Scientist: The target is a DUF302 domain-containing protein from Pseudomonadota.

Target sequence: MSGLTIATSELPVKETVDRMVSIVEAQGWHVFARIDHAAHARSKGLTLRPTELILFGNPGIGTRLMQENQLAAIDLPMKALAWEDERGEVRIAHNSIAWLRQRHGLSDAETLRAINEVLTRVCAGVRGKP

Starting binder sequence: SITGRELLERMAEKGPTDPEVLEEALRRLAASNSEAAREARIIVEQQAFNIDKLGRDGARRLLEDQGLSENLTRFILALAEIVADELFNQ

Folding the sequences together gives this model.
Amino acid sequence: MSGLTIATSELPVKETVDRMVSIVEAQGWHVFARIDHAAHARSKGLTLRPTELILFGNPGIGTRLMQENQLAAIDLPMKALAWEDERGEVRIAHNSIAWLRQRHGLSDAETLRAINEVLTRVCAGVRGKP
Amino acid sequence: SITGRELLERMAEKGPTDPEVLEEALRRLAASNSEAAREARIIVEQQAFNIDKLGRDGARRLLEDQGLSENLTRFILALAEIVADELFNQ
């Protein structure tokens, strides 16, 4: 509850992110980037347990938030992280929609609700049985 | 300094769940500039979004999965229902 929403995943990190991408695209949203932090660490001779991030969104929806407060752009598009912890458990995290709203003083609850719907589907899609 | 969760725990110990007490709790959180109050507002408001999408039972399960006590969970959800009404039922 530190401004992050965290959910468990039953899949390895790479497959978790594949699933998140699929869910996001099924909503008609776009994945702008997929970042493999562990691969980048390996390129420098360093070790990092599997850690991948996606940036995703819908430009029309994101623009509504930025019209209200342009600084909200620093936290957009939405991001979802998948990682394997020291015990081998895989989890995902994203910024809490409430955190985003309060940080930027956003008042467009309908737009935030639409974003939260996609985030909820992403969390549900990796948490349960295949 | 205490966390937002610890602040909510203390508030939950002090009061019944009647609507006037809950609304005063929300006003006190809104009026405070402390980091704990800011964190507490985020916790409550996130559950308002969760109630809106998943229903009260869905939001309850998310909090229980985080290990919160039954009393704290009930208090947070009661606050969050008020916040959800404010956000979504204008």

Every structure and every binding outcome we discuss is computed by a structure prediction model; none has been measured in the lab.

Scientist: Start with Gln46Asp, on the binder's helix 3. Gln46 hydrogen-bonds to the target's Ser96, and its side chain also reaches the backbone of Ile97 and Ala98. What's the verdict on this mutation?

Colleague: Favourable: predicted binding improves by a large margin, so this design becomes the incumbent. Asp46 keeps the hydrogen bonds to Ser96 and to the backbone of Ala98, loses the one to Ile97, and rests against Ala98. Elsewhere, binder Glu39 now touches target Ser2. The hydrogen bond count doesn't explain the gain, since one is lost. The new negative charge may be what suits this spot.

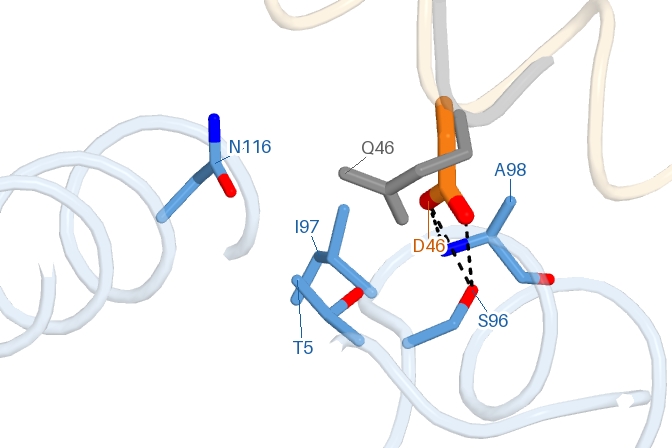
Close-up of Gln46Asp with target residues Thr5, Ser96, Ile97, Ala98 and Asn116; the old side chain is gray, the new one orange and the target's residues blue. These views use one predicted model apiece and draw its polar contacts as dashes; the text follows the consensus of the predictions, so the two can differ.

Scientist: Next is Glu86Gln on helix 5, which removes a negative charge. Glu86 has no steady contact with the target. Does it help or hurt?

Colleague: Neither. Predicted binding is about the same, and the incumbent stays. Gln86 makes no steady contact either. With nothing from the target in reach, the charge probably has little to act on.

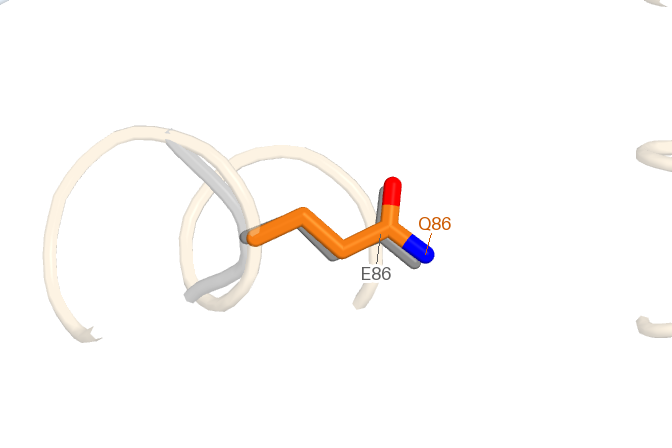
Close-up of Glu86Gln, with no target residue close enough to be drawn.

Scientist: Assume Leu62Met were introduced on helix 4. Leu62 also lacks a steady target contact. Is binding to the target predicted to drop?

Colleague: No, it's predicted to stay level, and the incumbent is unchanged. Met62 doesn't touch the target either. This swaps one nonpolar side chain for another away from the interface, so a flat result is unsurprising.

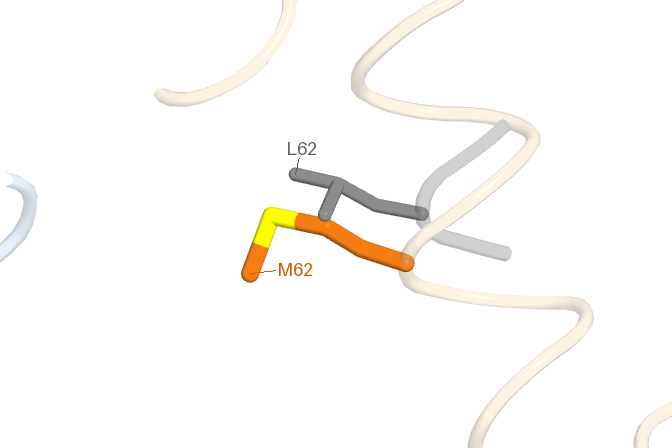
Close-up of Leu62Met, with no target residue close enough to be drawn.

Scientist: What's the verdict on Phe88Tyr, on helix 5? Phe88 packs against the target's Ala109 and Arg113, and the mutation adds just a hydroxyl to the ring.

Colleague: Unfavourable, with much weaker predicted binding. The incumbent stays. The model gives no pose for Tyr88 that it trusts, so there are no new contacts to read. The likely problem is the added polar group on a ring that had been making a nonpolar contact with Ala109.

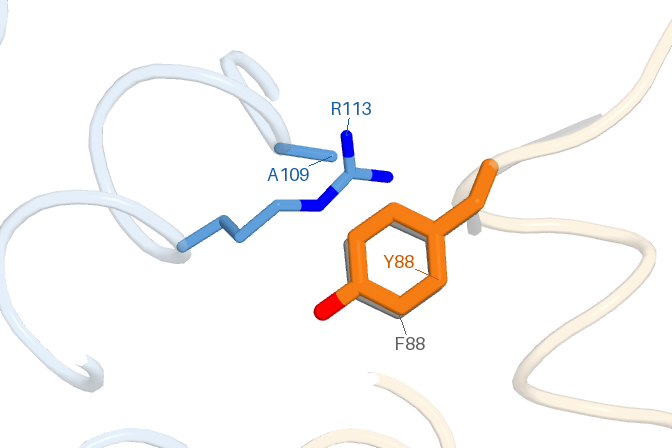
Close-up of Phe88Tyr with target residues Ala109 and Arg113.

Scientist: Does Ala59Thr help or hurt? Ala59 sits on helix 4 with no steady contact to the target, and threonine is larger and more polar.

Colleague: Neither; the prediction is about level, and the incumbent stands. Thr59 finds no steady target contact. The extra size and polarity seem to fall where the target can't feel them.

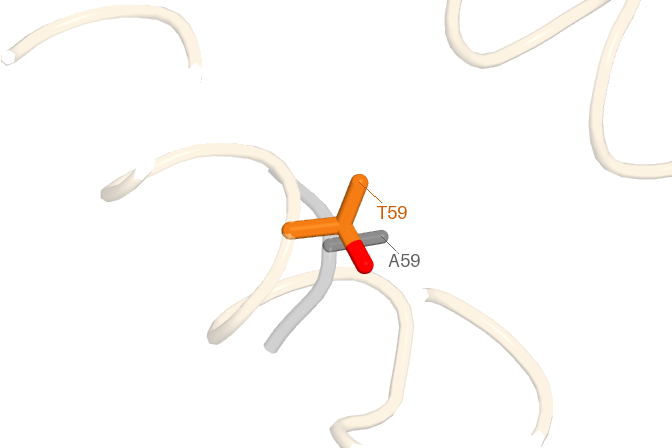
Close-up of Ala59Thr, with no target residue close enough to be drawn.

Scientist: Now Lys53Ala, on helix 3. Lys53 lies against the target's Glu117 and Thr120. In the starting design it also forms a salt bridge with Glu117, while sitting near the like-charged Arg121. Assume the mutation were introduced. Is binding to the target predicted to drop?

Colleague: No, it's predicted to rise, and by a lot. This design becomes the incumbent, carrying Gln46Asp and Lys53Ala together. Ala53 still packs against Thr120 but no longer reaches Glu117. Fewer contacts with a better prediction suggests that the long, charged side chain cost more than it gave, perhaps partly through its nearness to Arg121.

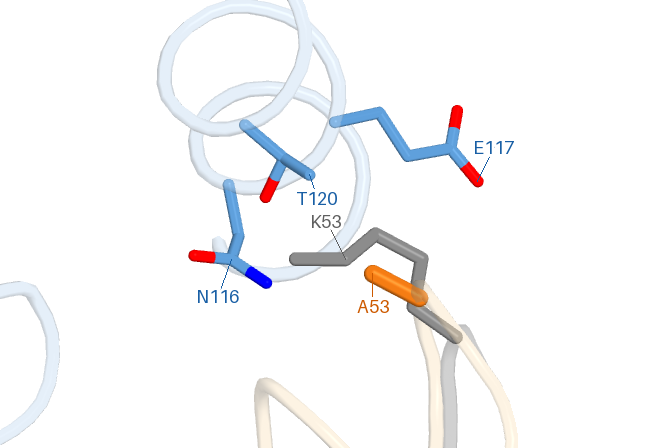
Close-up of Lys53Ala with target residues Asn116, Glu117 and Thr120.

Scientist: Return to position 46 with Asp46Asn, which keeps nearly the same size but removes the charge. Asp46 hydrogen-bonds to Ser96 and the backbone of Ala98, and packs on Ala98. What's the verdict?

Colleague: Unfavourable, with weaker predicted binding, so Asp46 stays in the incumbent. Asn46 keeps all of those contacts and even adds a hydrogen bond to the backbone of Ser2. Since the contacts survive, the lost negative charge is the likelier reason. That also fits the earlier result, where neutral glutamine ranked below aspartate.

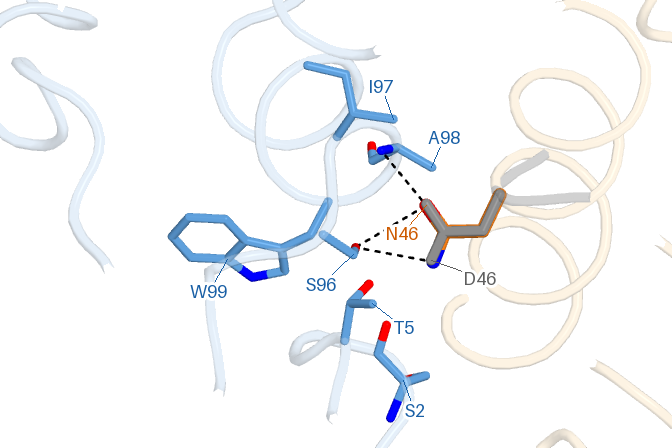
Close-up of Asp46Asn with target residues Ser2, Thr5, Ser96, Ile97, Ala98 and Trp99.

Scientist: Does Glu45His help or hurt? Glu45 is on helix 3, where it forms a salt bridge with the target's Arg101, hydrogen-bonds to Gln102, and packs along Ala98, Arg101 and Gln102.

Colleague: It hurts, and badly: predicted binding falls far, and the incumbent stays. The model has no trustworthy pose for His45, so its contacts can't be described. Histidine lacks the negative charge that pairs with Arg101, which is probably a large part of the loss.

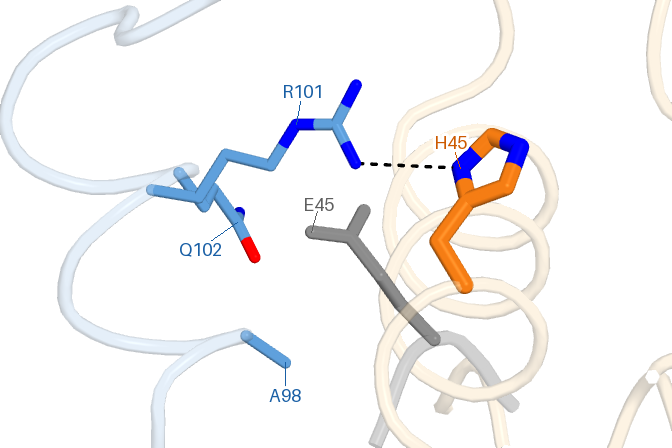
Close-up of Glu45His with target residues Ala98, Arg101 and Gln102.

Scientist: Assume Phe49Asn were introduced in the middle of helix 3. Phe49 packs against the target's Ile97, Leu112 and Asn116, and its backbone hydrogen-bonds to Asn116. Is binding to the target predicted to drop?

Colleague: Yes, predicted to drop sharply. The incumbent is kept. Asn49 makes only faint contact with Ile97, Ala98 and Asn116. Nearby, Glu45 loses its packing on Gln102, Asp46 its packing on Ala98, and Leu87 its contact with Arg101. A small polar side chain is a poor substitute for a ring between Ile97 and Leu112.

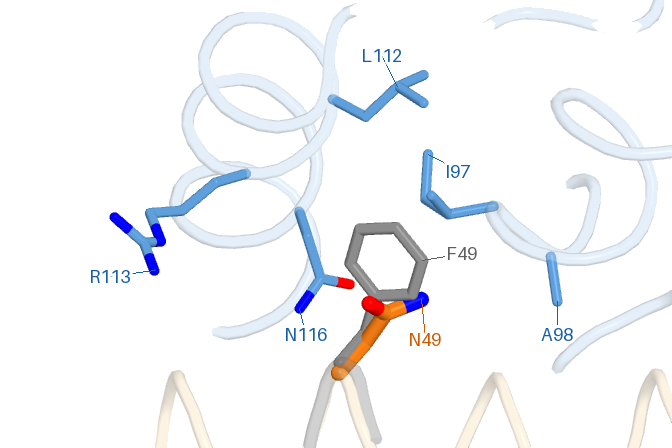
Close-up of Phe49Asn with target residues Ile97, Ala98, Leu112, Arg113 and Asn116.

Scientist: What's the verdict on Glu45Asp? The charge stays, but the side chain is shorter. Glu45 still has its salt bridge to Arg101, its hydrogen bond to Gln102, and its packing on both and on Ala98.

Colleague: Unfavourable, with far weaker predicted binding, and the incumbent holds. Again there is no pose the model is sure of. Because aspartate keeps the charge, charge alone doesn't seem to be enough here. Glutamate's extra length probably matters for reaching its partners.

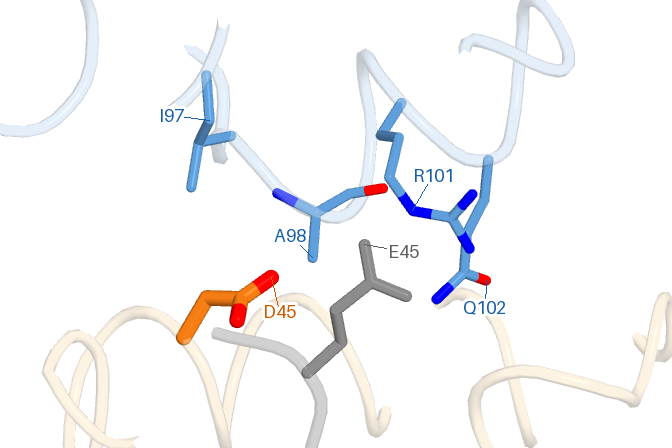
Close-up of Glu45Asp, laid onto the earlier design's pose, with target residues Ile97, Ala98, Arg101 and Gln102.

Scientist: Does Asp52Asn help or hurt? Asp52, on helix 3, forms a salt bridge with the target's Arg113.

Colleague: It hurts: predicted binding is weaker, and Asp52 stays in the incumbent. Asn52 still packs against Arg113, but the salt bridge is gone. Some neighbours gain contacts, with Asp46 reaching the backbone of Ile97 and Phe49 touching Arg101 and Arg113, while Glu45 loses packing on Gln102 and Leu87 loses Arg101. The simplest reading is that a neutral side chain can't replace a negative one facing an arginine.

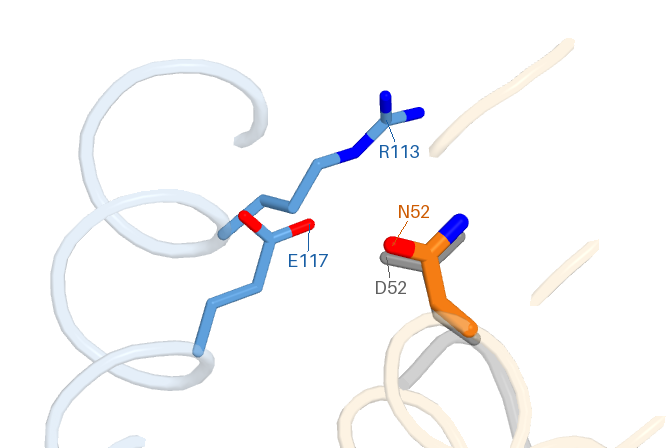
Close-up of Asp52Asn with target residues Arg113 and Glu117.

Scientist: Assume Phe88Leu were introduced. Phe88 packs on Ala109 and Arg113, and leucine is nonpolar but has no ring. Is binding to the target predicted to drop?

Colleague: No, predicted to stay about level, so the incumbent is unchanged. Leu88 still packs on Ala109, and its backbone hydrogen-bonds to Arg113. Set beside the tyrosine result, this suggests that the position needs a nonpolar side chain more than an aromatic one.

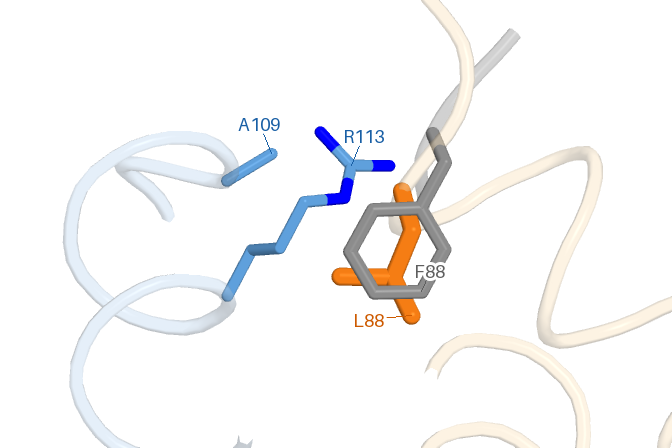
Close-up of Phe88Leu with target residues Ala109 and Arg113.

Scientist: What's the verdict on Phe49Trp? Phe49 covers Ile97, Leu112 and Asn116, and tryptophan is a larger aromatic.

Colleague: Neutral. Predicted binding is about unchanged, and the incumbent stays. Trp49 keeps those contacts and the backbone hydrogen bond to Asn116, and spreads onto Ala98, Ala109 and Arg113. Glu45 loses its packing on Gln102. The added contacts bring no predicted gain, but the site does appear to accept a bigger ring.

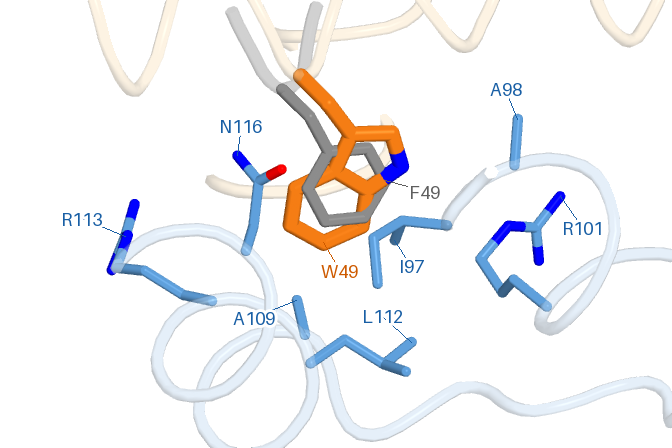
Close-up of Phe49Trp with target residues Ile97, Ala98, Arg101, Ala109, Leu112, Arg113 and Asn116.

Scientist: Does Leu54Met help or hurt? Leu54, toward the end of helix 3, packs against the target's Thr120.

Colleague: Neither; the prediction is about the same, and the incumbent stands. Met54 only grazes Thr120, and Leu87 loses its contact with Arg101. Both side chains are nonpolar and of similar size, which may be why so little changes.

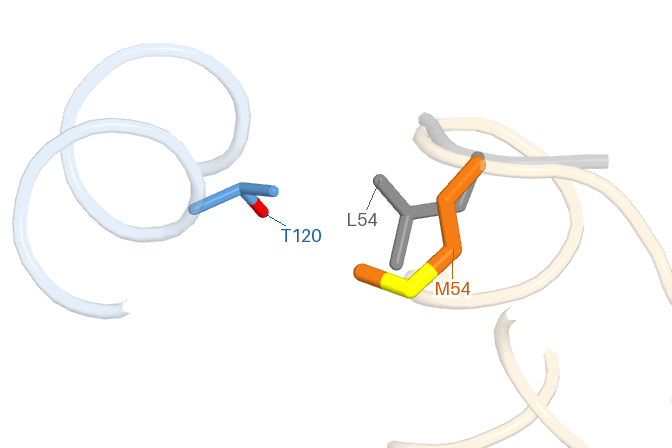
Close-up of Leu54Met with target residue Thr120.

Scientist: Assume Phe49Ile were introduced, replacing the ring with a branched nonpolar side chain. Phe49 packs on Ile97, Leu112 and Asn116. Is binding to the target predicted to drop?

Colleague: Yes, predicted to drop by a large margin, so Phe49 remains in the incumbent. The model settles on no reliable pose for Ile49. Being nonpolar is evidently not sufficient; the smaller side chain probably can't fill the space the ring does.

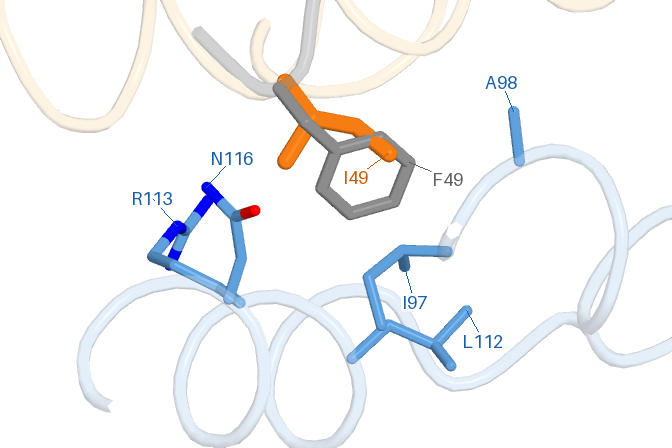
Close-up of Phe49Ile with target residues Ile97, Ala98, Leu112, Arg113 and Asn116.

Scientist: And Phe49Leu, at the same position and against the same three target residues? What's the verdict?

Colleague: Unfavourable, with much weaker predicted binding; the incumbent stays. Leu49 keeps Ile97, Asn116 and the backbone hydrogen bond, but loses Leu112. Ile42 gains Ala98, while Glu45 loses Gln102, Asp46 its packing on Ala98, and Leu87 its contact with Arg101. Across the variants here, only the aromatic ones hold up, so a ring seems to be what this site calls for.

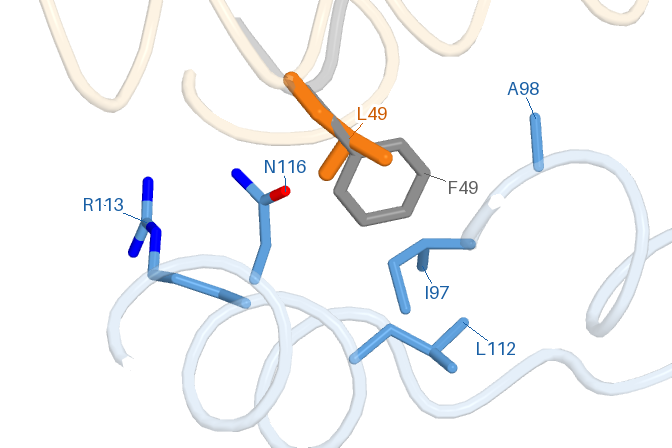
Close-up of Phe49Leu with target residues Ile97, Ala98, Leu112, Arg113 and Asn116.

Scientist: Does Ala53Val help or hurt? Ala53 packs on Thr120, and valine is somewhat bulkier.

Colleague: It hurts: predicted binding is weaker, and Ala53 stays in the incumbent. Val53 packs on both Glu117 and Thr120, and Phe49 picks up Arg113, while Leu87 loses Arg101. More contact doesn't mean a better prediction here. As with lysine, the larger side chain ranks below alanine, so the spot probably favors something small.

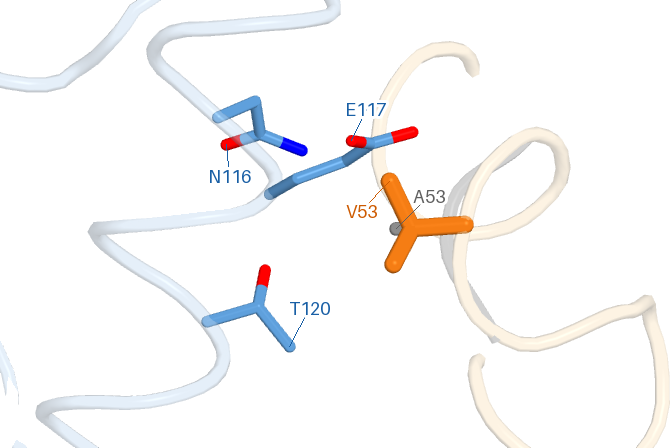
Close-up of Ala53Val with target residues Asn116, Glu117 and Thr120.

Scientist: Assume Leu54Phe were introduced, putting a ring where Leu54 packs on Thr120. Is binding to the target predicted to drop?

Colleague: Yes, predicted to drop, and the incumbent stays. Phe54 still packs on Thr120, so the listed contacts don't explain the loss. The ring's bulk is a possible cause, but no more than that.

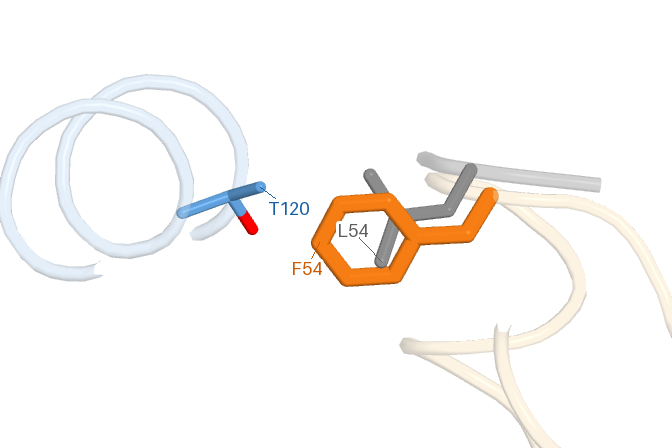
Close-up of Leu54Phe with target residue Thr120.

Scientist: What's the verdict on Asn50Phe? Asn50 is on helix 3, beside Phe49, with no steady target contact.

Colleague: Unfavourable, with weaker predicted binding; the incumbent is kept. Phe50 only brushes Thr5, Asn116 and Thr120, and Leu87 loses Arg101. A large nonpolar ring probably gains little beside three polar residues.

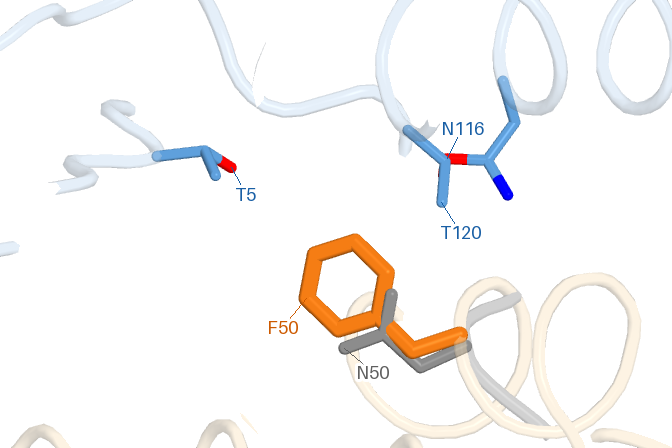
Close-up of Asn50Phe with target residues Thr5, Asn116 and Thr120.

Scientist: So which design ends up on top?

Colleague: The incumbent with Gln46Asp and Lys53Ala, predicted to bind far better than the starting design.

Final binder sequence: SITGRELLERMAEKGPTDPEVLEEALRRLAASNSEAAREARIIVEDQAFNIDALGRDGARRLLEDQGLSENLTRFILALAEIVADELFNQ

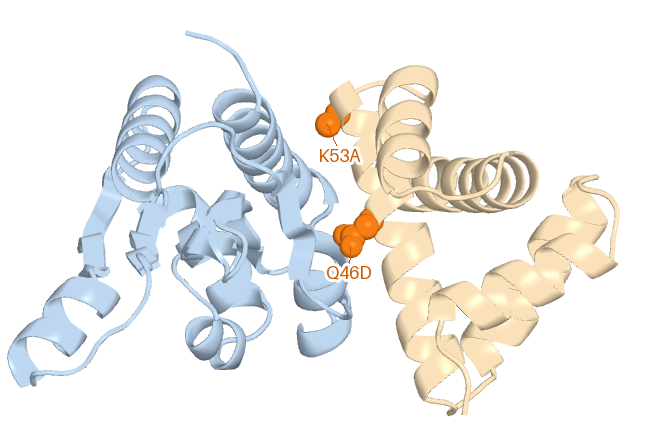
The whole final complex, with the target pale blue, the binder pale orange, and the side chains that differ from the start shown as orange spheres.

Scientist: What does this target want from a binder?

Colleague: The predictions favor a binder that lays helix 3 along the target, with support from helix 5. Position 49 carries the nonpolar centre and wants an aromatic ring: phenylalanine and tryptophan rank alike, while leucine, isoleucine and asparagine fall far behind. Position 88 wants a nonpolar side chain, with leucine as good as phenylalanine, and tyrosine is one to avoid.

Around that centre, the target offers arginines, and the binder should answer with negative charge. Position 45 wants glutamate specifically, facing Arg101 and Gln102, since neither aspartate nor histidine will do. Position 52 favors aspartate opposite Arg113. Position 46 also favors aspartate, near Ser96 and Ala98, though why the charge helps there is less clear from the contacts.

Near Thr120, keep position 53 small: alanine ranks above both lysine and valine. Position 54 takes leucine or methionine, but not phenylalanine. Avoid a bulky ring at position 50 too.

Scientist: And what remains open?

Colleague: Arg41, Ile42 and Leu87 touch the target but were never varied, so their value is untested. Leu87's contact with Arg101 also disappears in some designs that rank level, so losing it needn't be costly. The single changes tried at positions 59, 62 and 86, away from the target, make no predicted difference. The broader lesson is that counting contacts misleads: Ala53 touches less than lysine or valine, yet is predicted to serve better.